Substitutions in a nanobody designed against a DUF1636 protein

The target was a DUF1636 domain-containing protein from Alphaproteobacteria.

Target sequence: MSESCRPRLIICTTCRAGHALEEGAATPGARLHAALERVIEDAGAPVELQATACLANCDRGCSGAIAMRGKWTYLLGLLSPEHAADLLAYSAAYAASASGTVLPSRRPASLQRMVMGRVPPLEPAR

Starting nanobody, numbered sequentially along the chain: DVQLQASGGGSVQAGGSLRLSCVASQNISDFAIIGWYRQVPGSQRERVALIIDTYIRYAGSVEGRFTISRDNAKNSIYLQMNNLKPEDSAVYYCRALRRRDYWGQGTQVTVSS

Predicted complex (target, then binder):
Amino acid sequence: MSESCRPRLIICTTCRAGHALEEGAATPGARLHAALERVIEDAGAPVELQATACLANCDRGCSGAIAMRGKWTYLLGLLSPEHAADLLAYSAAYAASASGTVLPSRRPASLQRMVMGRVPPLEPAR
Amino acid sequence: DVQLQASGGGSVQAGGSLRLSCVASQNISDFAIIGWYRQVPGSQRERVALIIDTYIRYAGSVEGRFTISRDNAKNSIYLQMNNLKPEDSAVYYCRALRRRDYWGQGTQVTVSS
């Protein structure tokens, strides 16, 4: 399978998630990204992980997004480093969904309220 | 806390089959990653077969010979091992992961030539 058949999970690593951090401490987002790297590698999961700067959702916990060619892109919030394995399972469900929609009842329980918004595929309207 | 109880190991001649079972004390549908790993003394534990929601992943060395499955009603994870080879000899561990990482106690599989 080509790389285009994998969901891309994007995690903000610069956001403090509304918390003051001690000098030199890793941000909550950076900790989440590191945790995701470990579980993806350990499981050999077909998920492409990407770090990014602020996604304008810093006050609502760690932020991220998930995207895949031809699917809706979902903006995610309320994340924490402890969600890494659940995010991986969510990414699998997202990839299996034709539109990328995963209803709240079908998400891991810890992630039921994480969707902050969505953007349609960037394809032309037709 | 989650308890995982692995069973089904034993001794078998090359070419034989075994079926491993792992019973969880909680609903296995709540875990993000479930599956099987194996370890030979002196080596690192290696992935054998995993279920990640809709993804099923096998180590290349067992693909086509092993089949992972689950029965959510029985809170059980299974590994059907066919056409066993001496190099499949190891302690097999079941795993369940969500926020915390849970492992079974292991079950020994020994394949003689």
């Amino acid at each position: 399978m080509s790389e285009s058949c994998r969901p891309r999970l994007i995690i903000c690593t610069t956001c403090r998630a509304g918390h003051a951090l001690e000098e030199g401490a890793a941000t909550p987002g950076a900790r989440l990204h590191a945790a995701l790297e470990r579980v993806i590698e350990d499981a050999g999961a077909p998920v492409e992980l990407q770090a990014t700067a602020c996604l304008a959702n810093c006050d609502r916990g760690c932020s991220g997004a998930i995207a895949m060619r031809g699917k809706w892109t979902y903006l995610l919030g309320l994340l924490s480093p402890e969600h890494a394995a659940d995010l991986l399972a969510y990414s699998a469900a997202y990839a299996a969904s034709a539109s990328g929609t995963v209803l709240p009842s079908r998400r891991p329980a810890s992630l039921q309220r994480m969707v902050m918004g969505r953007v349609p595929p960037l394809e032309p309207a037709r | 806390d989650v308890q995982l109880q692995a069973s089904g190991g034993g001794s078998v001649q090359a070419g034989g089959s075994l079926r491993l079972s792992c019973v969880a004390s909680q609903n296995i549908s709540d875990f993000a990653i479930i599956g099987w790993y194996r370890q030979v003394p002196g080596s690192q534990r290696e992935r054998v077969a995993l279920i990640i929601d809709t993804y099923i992943r096998y180590a290349g060395s067992v693909e086509g010979r092993f089949t992972i499955s689950r029965d959510n009603a029985k809170n059980s994870i299974y590994l059907q091992m066919n056409n066993l080879k001496p190099e499949d000899s190891a302690v097999y561990y079941c795993r369940a992961l969500r926020r915390r990482d849970y492992w079974g106690q292991g079950t020994q599989v020994t394949v003689s030539s």

All structures and changes in binding described here were computed by a model, and none was measured.

The first mutant, L97M in CDR3, left predicted affinity about the same. The binder's Leu97 had rested against the target's Ala85, and methionine kept that contact while also reaching the target's Val39. Either nonpolar side chain seemed to suit this patch, and the starting design remained the incumbent.

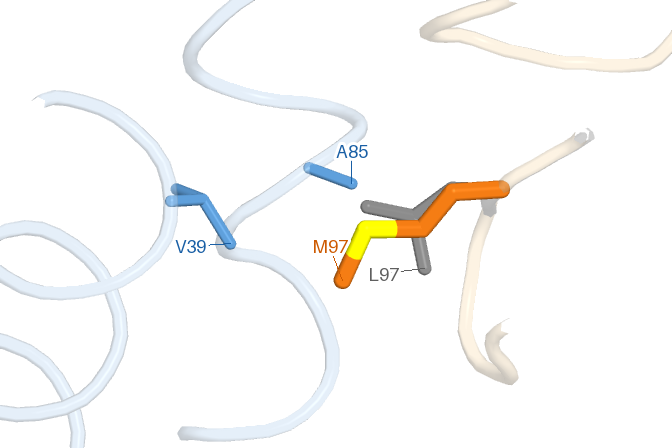
L97M beside the target's Val39 and Ala85, with the old side chain in gray, the new one in orange and target residues in blue. Here and below, any dashes link polar atoms that lie close in one sampled model; the text follows the consensus of the predictions, so the two can differ.

R99N, also in CDR3, was predicted to be harmless. Arginine had lain against the target's Glu82 and formed a salt bridge with it, whereas the shorter asparagine only grazed it. Elsewhere, the binder's Tyr37 gained contact with the target's Asp42. The salt bridge may have been worth little, as exposed ion pairs often are, or its loss may have been offset. The incumbent was kept.

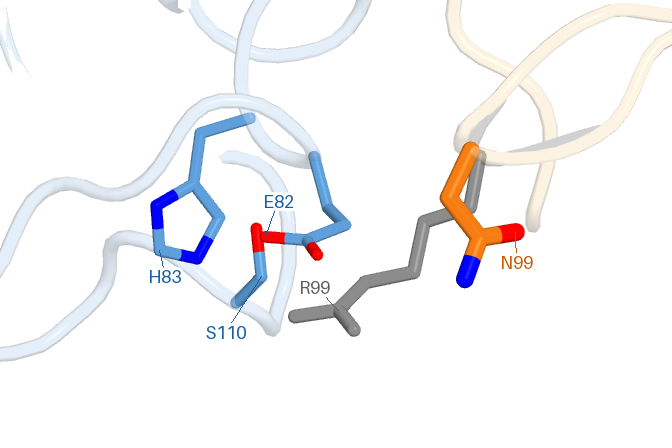
R99N with the target's Glu82, His83 and Ser110.

With L50Y in CDR2, predicted affinity was far lower. Leucine had sat against the target's Ala43, but with tyrosine the model could not place the binder reliably. An alanine's small methyl group lets a partner approach closely, so there was probably little room for an aromatic ring.

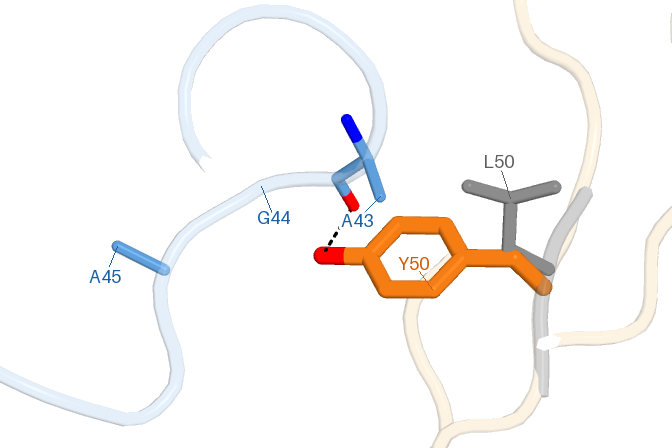
L50Y with the target's Ala43, Gly44 and Ala45.

The CDR2 mutant I52D came out far behind in the prediction. Isoleucine had covered the target's Leu88 and Ala89, a nonpolar stretch of helix, and the mutant had no dependable binding position. A carboxylate there would have to shed water with no positive partner to compensate, a likely source of the penalty.

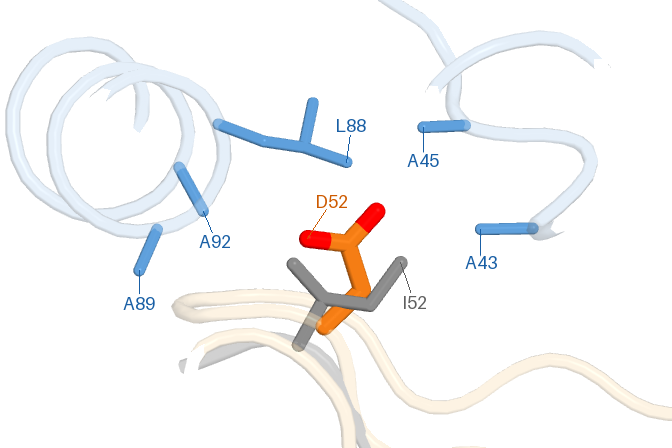
I52D, laid onto the earlier design's pose, with the target's Ala43, Ala45, Leu88, Ala89 and Ala92.

I52V was predicted to be harmful, though less so than aspartate. Valine is nonpolar and branched like isoleucine but one carbon shorter, and its complex was also uncertain. Together, the two mutants suggested that covering the target's Leu88 and Ala89 took enough reach as well as hydrophobicity.

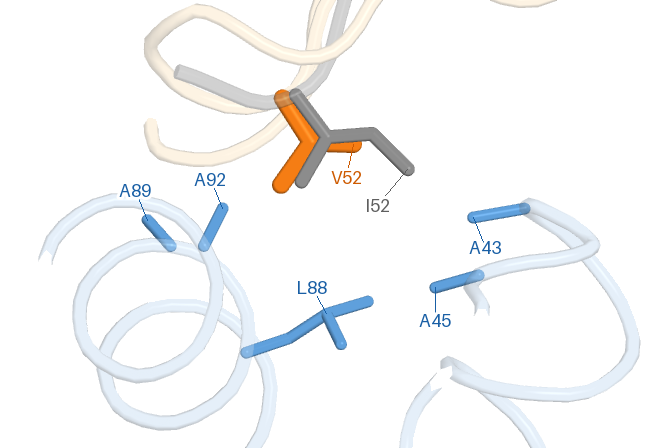
I52V with the target's Ala43, Ala45, Leu88, Ala89 and Ala92.

Predicted affinity was much lower for R95A in CDR3. The binder's Arg95 had formed a salt bridge with the target's Asp42, which was also hydrogen-bonded by the framework residues Tyr37 and, through the target backbone, Arg47. Alanine could supply no charge to this cluster, and no trustworthy complex emerged.

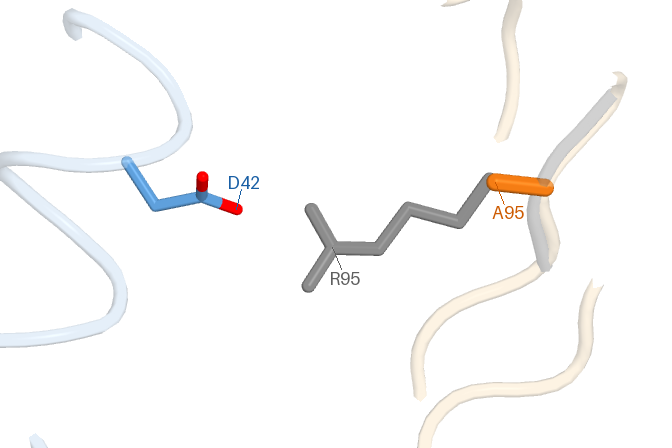
R95A, laid onto the earlier design's pose, with the target's Asp42.

I33N in CDR1 fell far behind in the prediction, and its placement on the target was unresolved. Isoleucine had only brushed the target's Ala43 and Leu88, so its contacts did not explain so large a loss. Possibly it supported the binder's own loops in a way that a polar amide could not.

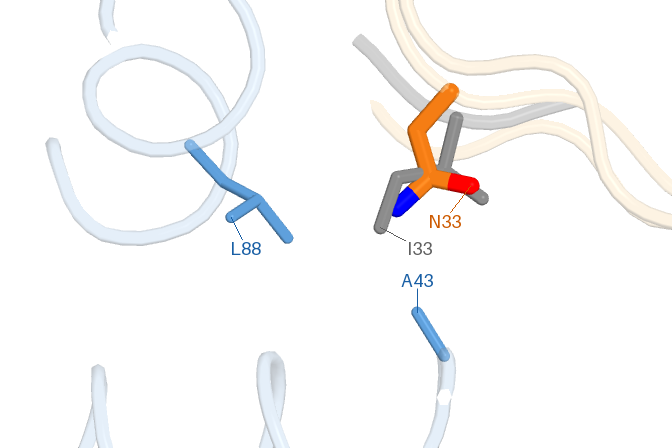
I33N, laid onto the earlier design's pose, with the target's Ala43 and Leu88.

Next door, A32L was predicted to be very harmful. The binder's alanine had lain against the target's Ala85, while the leucine mutant could not be docked with confidence. CDR1 probably ran too close to the target helix here to accommodate a large, branched side chain.

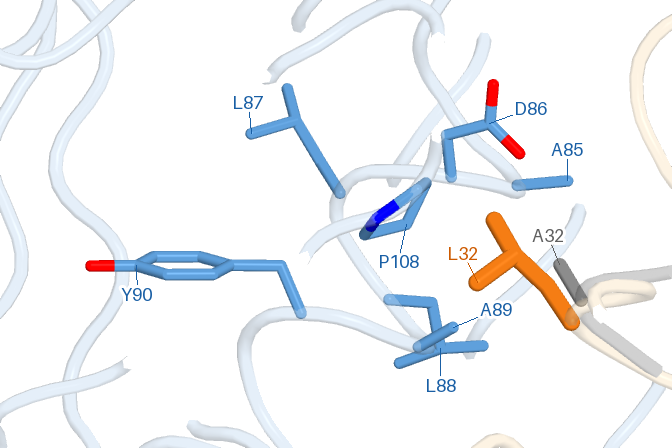
A32L, laid onto the earlier design's pose, with target residues Ala85 through Tyr90 and Pro108.

I33L came out level with the incumbent in the prediction and was not carried forward. Leucine kept a faint contact with the target's Ala43 but no longer reached Leu88. Set beside asparagine, it suggested that nonpolar character mattered more at this position than the exact branching.

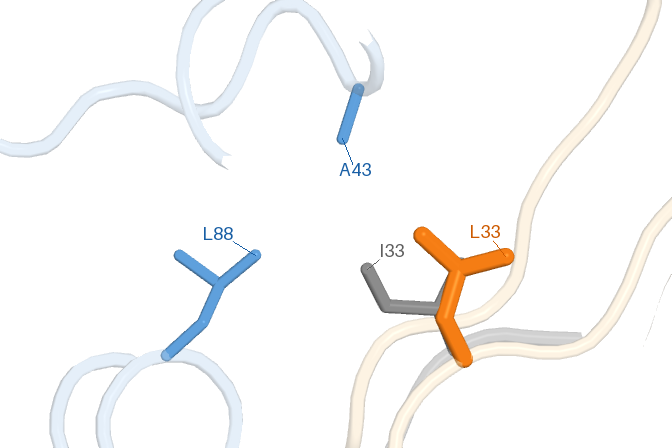
I33L with the target's Ala43 and Leu88.

For R95S, predicted affinity was far lower, and the binding position was in doubt. Serine can form hydrogen bonds, but it is short and neutral and could not reproduce the salt bridge to the target's Asp42. As with alanine, the likeliest explanation was the loss of arginine's charge and length.

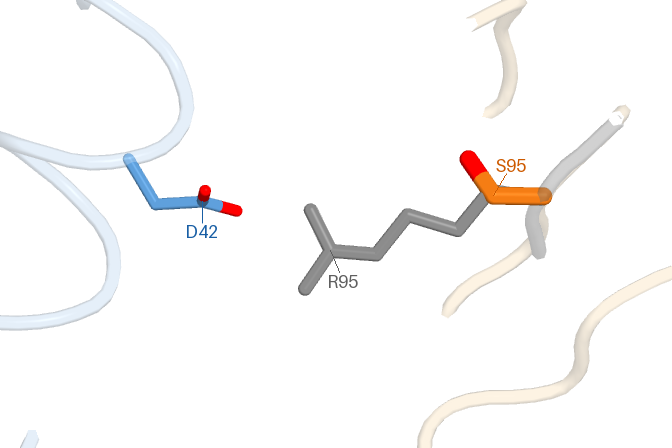
R95S, laid onto the earlier design's pose, with the target's Asp42.

The prediction put Y55P, in CDR2, far behind. Tyrosine had leaned on Pro46 in a target loop, and the proline mutant yielded no reliable arrangement. Proline offers less reach, restricts the backbone and lacks an amide hydrogen, so it may have both lost the contact and distorted CDR2.

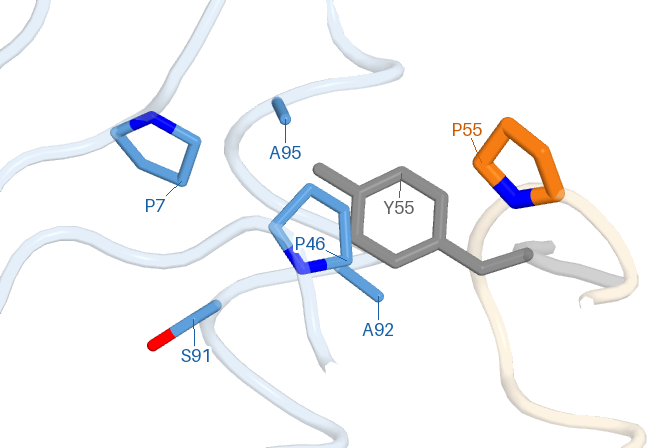
Y55P, laid onto the earlier design's pose, with the target's Pro7, Pro46, Ser91, Ala92 and Ala95.

D53Y in CDR2 was predicted to be harmful. Aspartate had fitted against the target's Ala89 and Ala93, and with tyrosine the complex became uncertain. A ring might seem a natural partner for an alanine-rich surface, but a compact side chain may have fitted the space better. The starting design was still the incumbent.

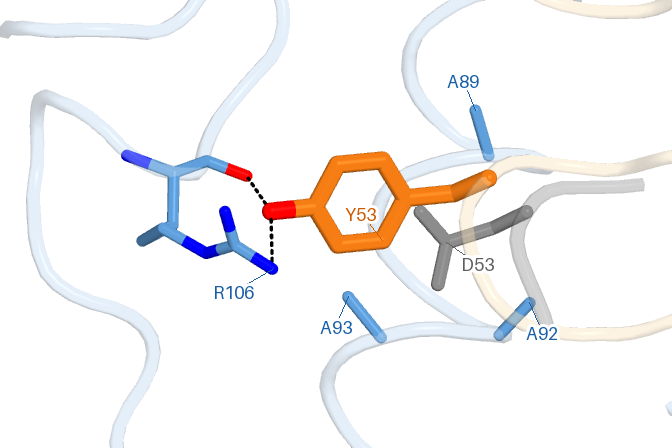
D53Y with the target's Ala89, Ala92, Ala93 and Arg106.

A32S came out ahead in the prediction and became the incumbent. Serine preserved alanine's contact with the target's Ala85 and added a hydrogen bond to Asp86. Nearby, the binder's Ile33 settled against Ala85, and its Thr54 gained a hydrogen bond to the backbone of the target's Ala92. Unlike leucine, serine was apparently small enough to fit, and its hydroxyl suited the neighboring carboxylate.

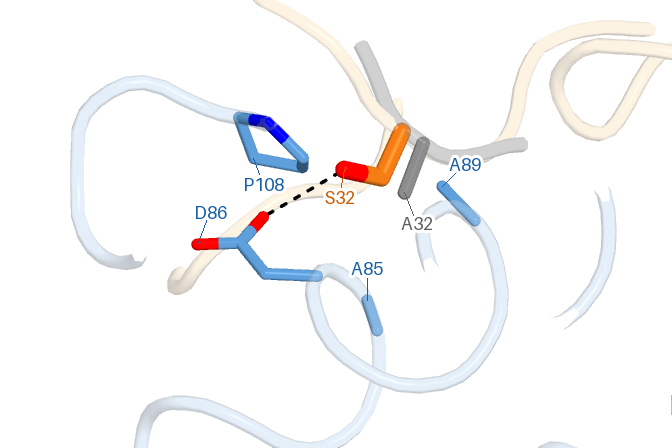
A32S with the target's Ala85, Asp86, Ala89 and Pro108.

D53Y was tried again, now alongside Ser32, and predicted affinity was far lower than the incumbent's. Tyrosine kept the target's Ala89, gave up Ala93, and reached Arg106 and Pro108, hydrogen-bonding to the Arg106 backbone. The binder's Thr54 lost its hydrogen bond to the target's Ala92 and its contact with Ala96. The ring may have pushed CDR2 off the helix, and its new contacts did not compensate.

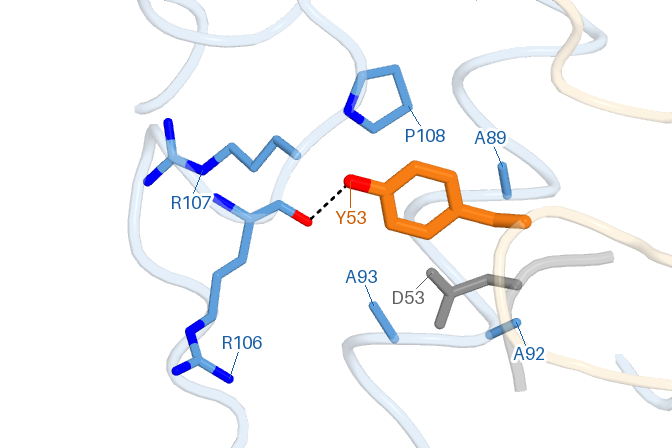
D53Y with the target's Ala89, Ala92, Ala93, Arg106, Arg107 and Pro108.

R99W came out behind in the prediction. Tryptophan gave up the salt bridge and made only glancing contact with the target's Glu82. Asparagine had lost the same bridge at no evident cost in the starting design, so the more plausible problem was a bulky, hydrophobic ring in a polar spot.

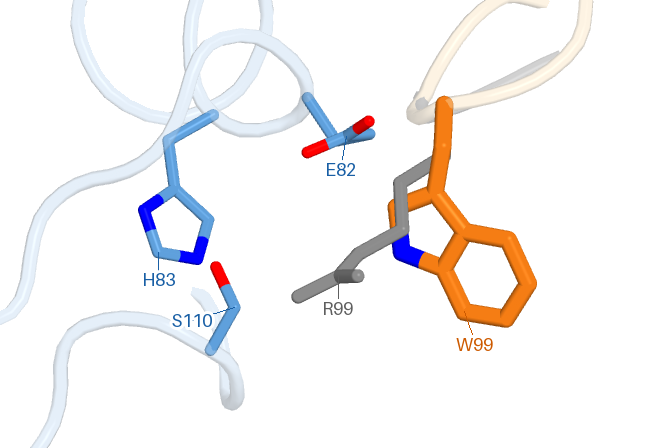
R99W with the target's Glu82, His83 and Ser110.

Y55M was predicted to be helpful, and the new incumbent carried it together with A32S. Methionine touched the target's Pro46 and Ala92, just as tyrosine had in the previous incumbent, while the binder's Thr54 lost its hold on the target's Ala92 and Ala96. The contacts therefore did not explain the gain. A flexible nonpolar chain may simply have fitted between loop and helix better than a rigid ring.

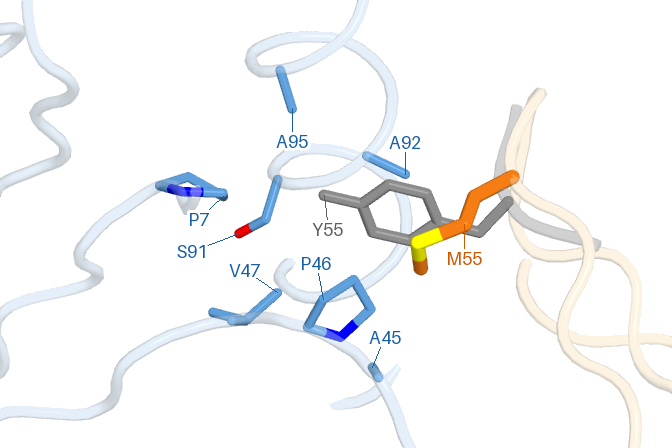
Y55M with the target's Pro7, Ala45, Pro46, Val47, Ser91, Ala92 and Ala95.

With I33Y, predicted affinity was much lower. Isoleucine had touched the target's Ala85, and tyrosine kept that contact, added Leu88 and hydrogen-bonded to Asp42. However, the binder's Ser32 lost both its contact with Ala85 and its hydrogen bond to Asp86. The larger ring probably displaced its neighbor, a reminder that a side chain can gain contacts at the expense of the interface.

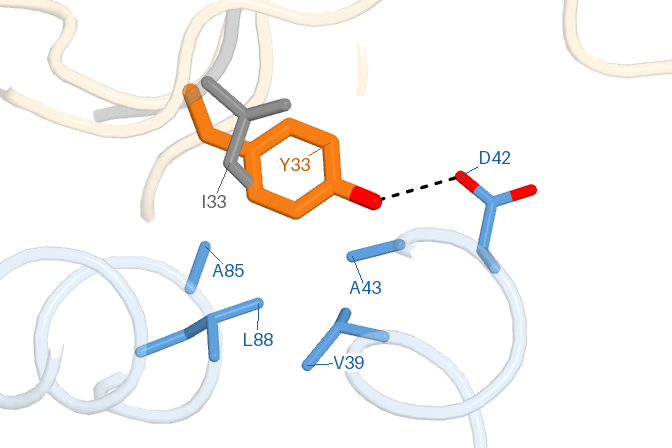
I33Y with the target's Val39, Asp42, Ala43, Ala85 and Leu88.

For T54V in CDR2, predicted affinity was higher, and this mutant became the incumbent. Threonine and valine both only skimmed the target's Ala92 and Ala96, so the contacts offered no explanation. Since threonine's hydrogen bond had already gone, exchanging its hydroxyl for a methyl may have better suited the nonpolar surroundings.

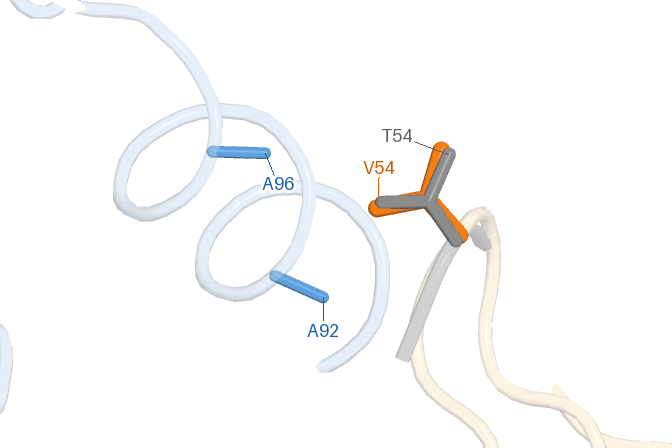
T54V with the target's Ala92 and Ala96.

The best design overall combined A32S, Y55M and T54V. It came out far ahead of the starting nanobody in the prediction, and its interface was modelled with confidence.

Final nanobody: DVQLQASGGGSVQAGGSLRLSCVASQNISDFSIIGWYRQVPGSQRERVALIIDVMIRYAGSVEGRFTISRDNAKNSIYLQMNNLKPEDSAVYYCRALRRRDYWGQGTQVTVSS

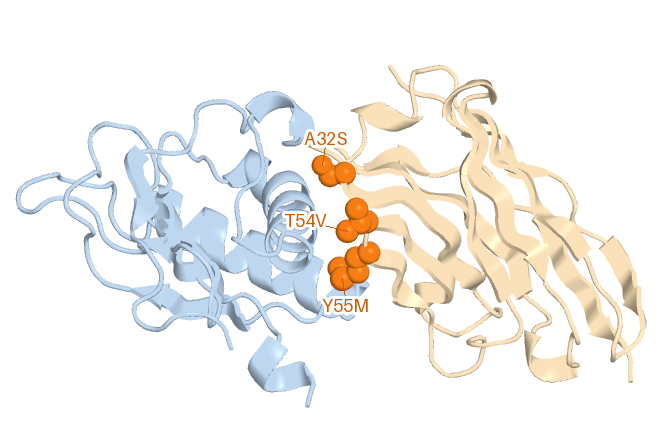
The final complex, with the target in pale blue, the binder in pale orange and the side chains that differ from the start as orange spheres.

On this target, the predictions favored close-fitting side chains on an alanine-rich surface, supported by polar contacts to Asp42 and Asp86. The target's Asp42 called for arginine at binder position 95. The binder's Tyr37, Arg47 and Arg57 also hydrogen-bonded to that region, though they were never varied. Near the target's Ala85 and Asp86, the preference was for a small hydrogen-bonding serine at binder position 32 and a medium aliphatic residue at 33.

Along CDR2, the predictions favored leucine at 50 against the target's Ala43, isoleucine at 52 over Leu88 and Ala89, the compact aspartate at 53, valine at 54, and methionine at 55 against Ala45, Pro46 and Ala92. In CDR3, position 97 accepted leucine or methionine, and 99 accepted arginine or asparagine. The predictions argued against bulkier side chains at binder positions 32, 33, 50, 53 and 99, even where these made new contacts. They also disfavored a polar residue at 33, a charged or shorter one at 52, proline at 55, and a small neutral replacement for Arg95.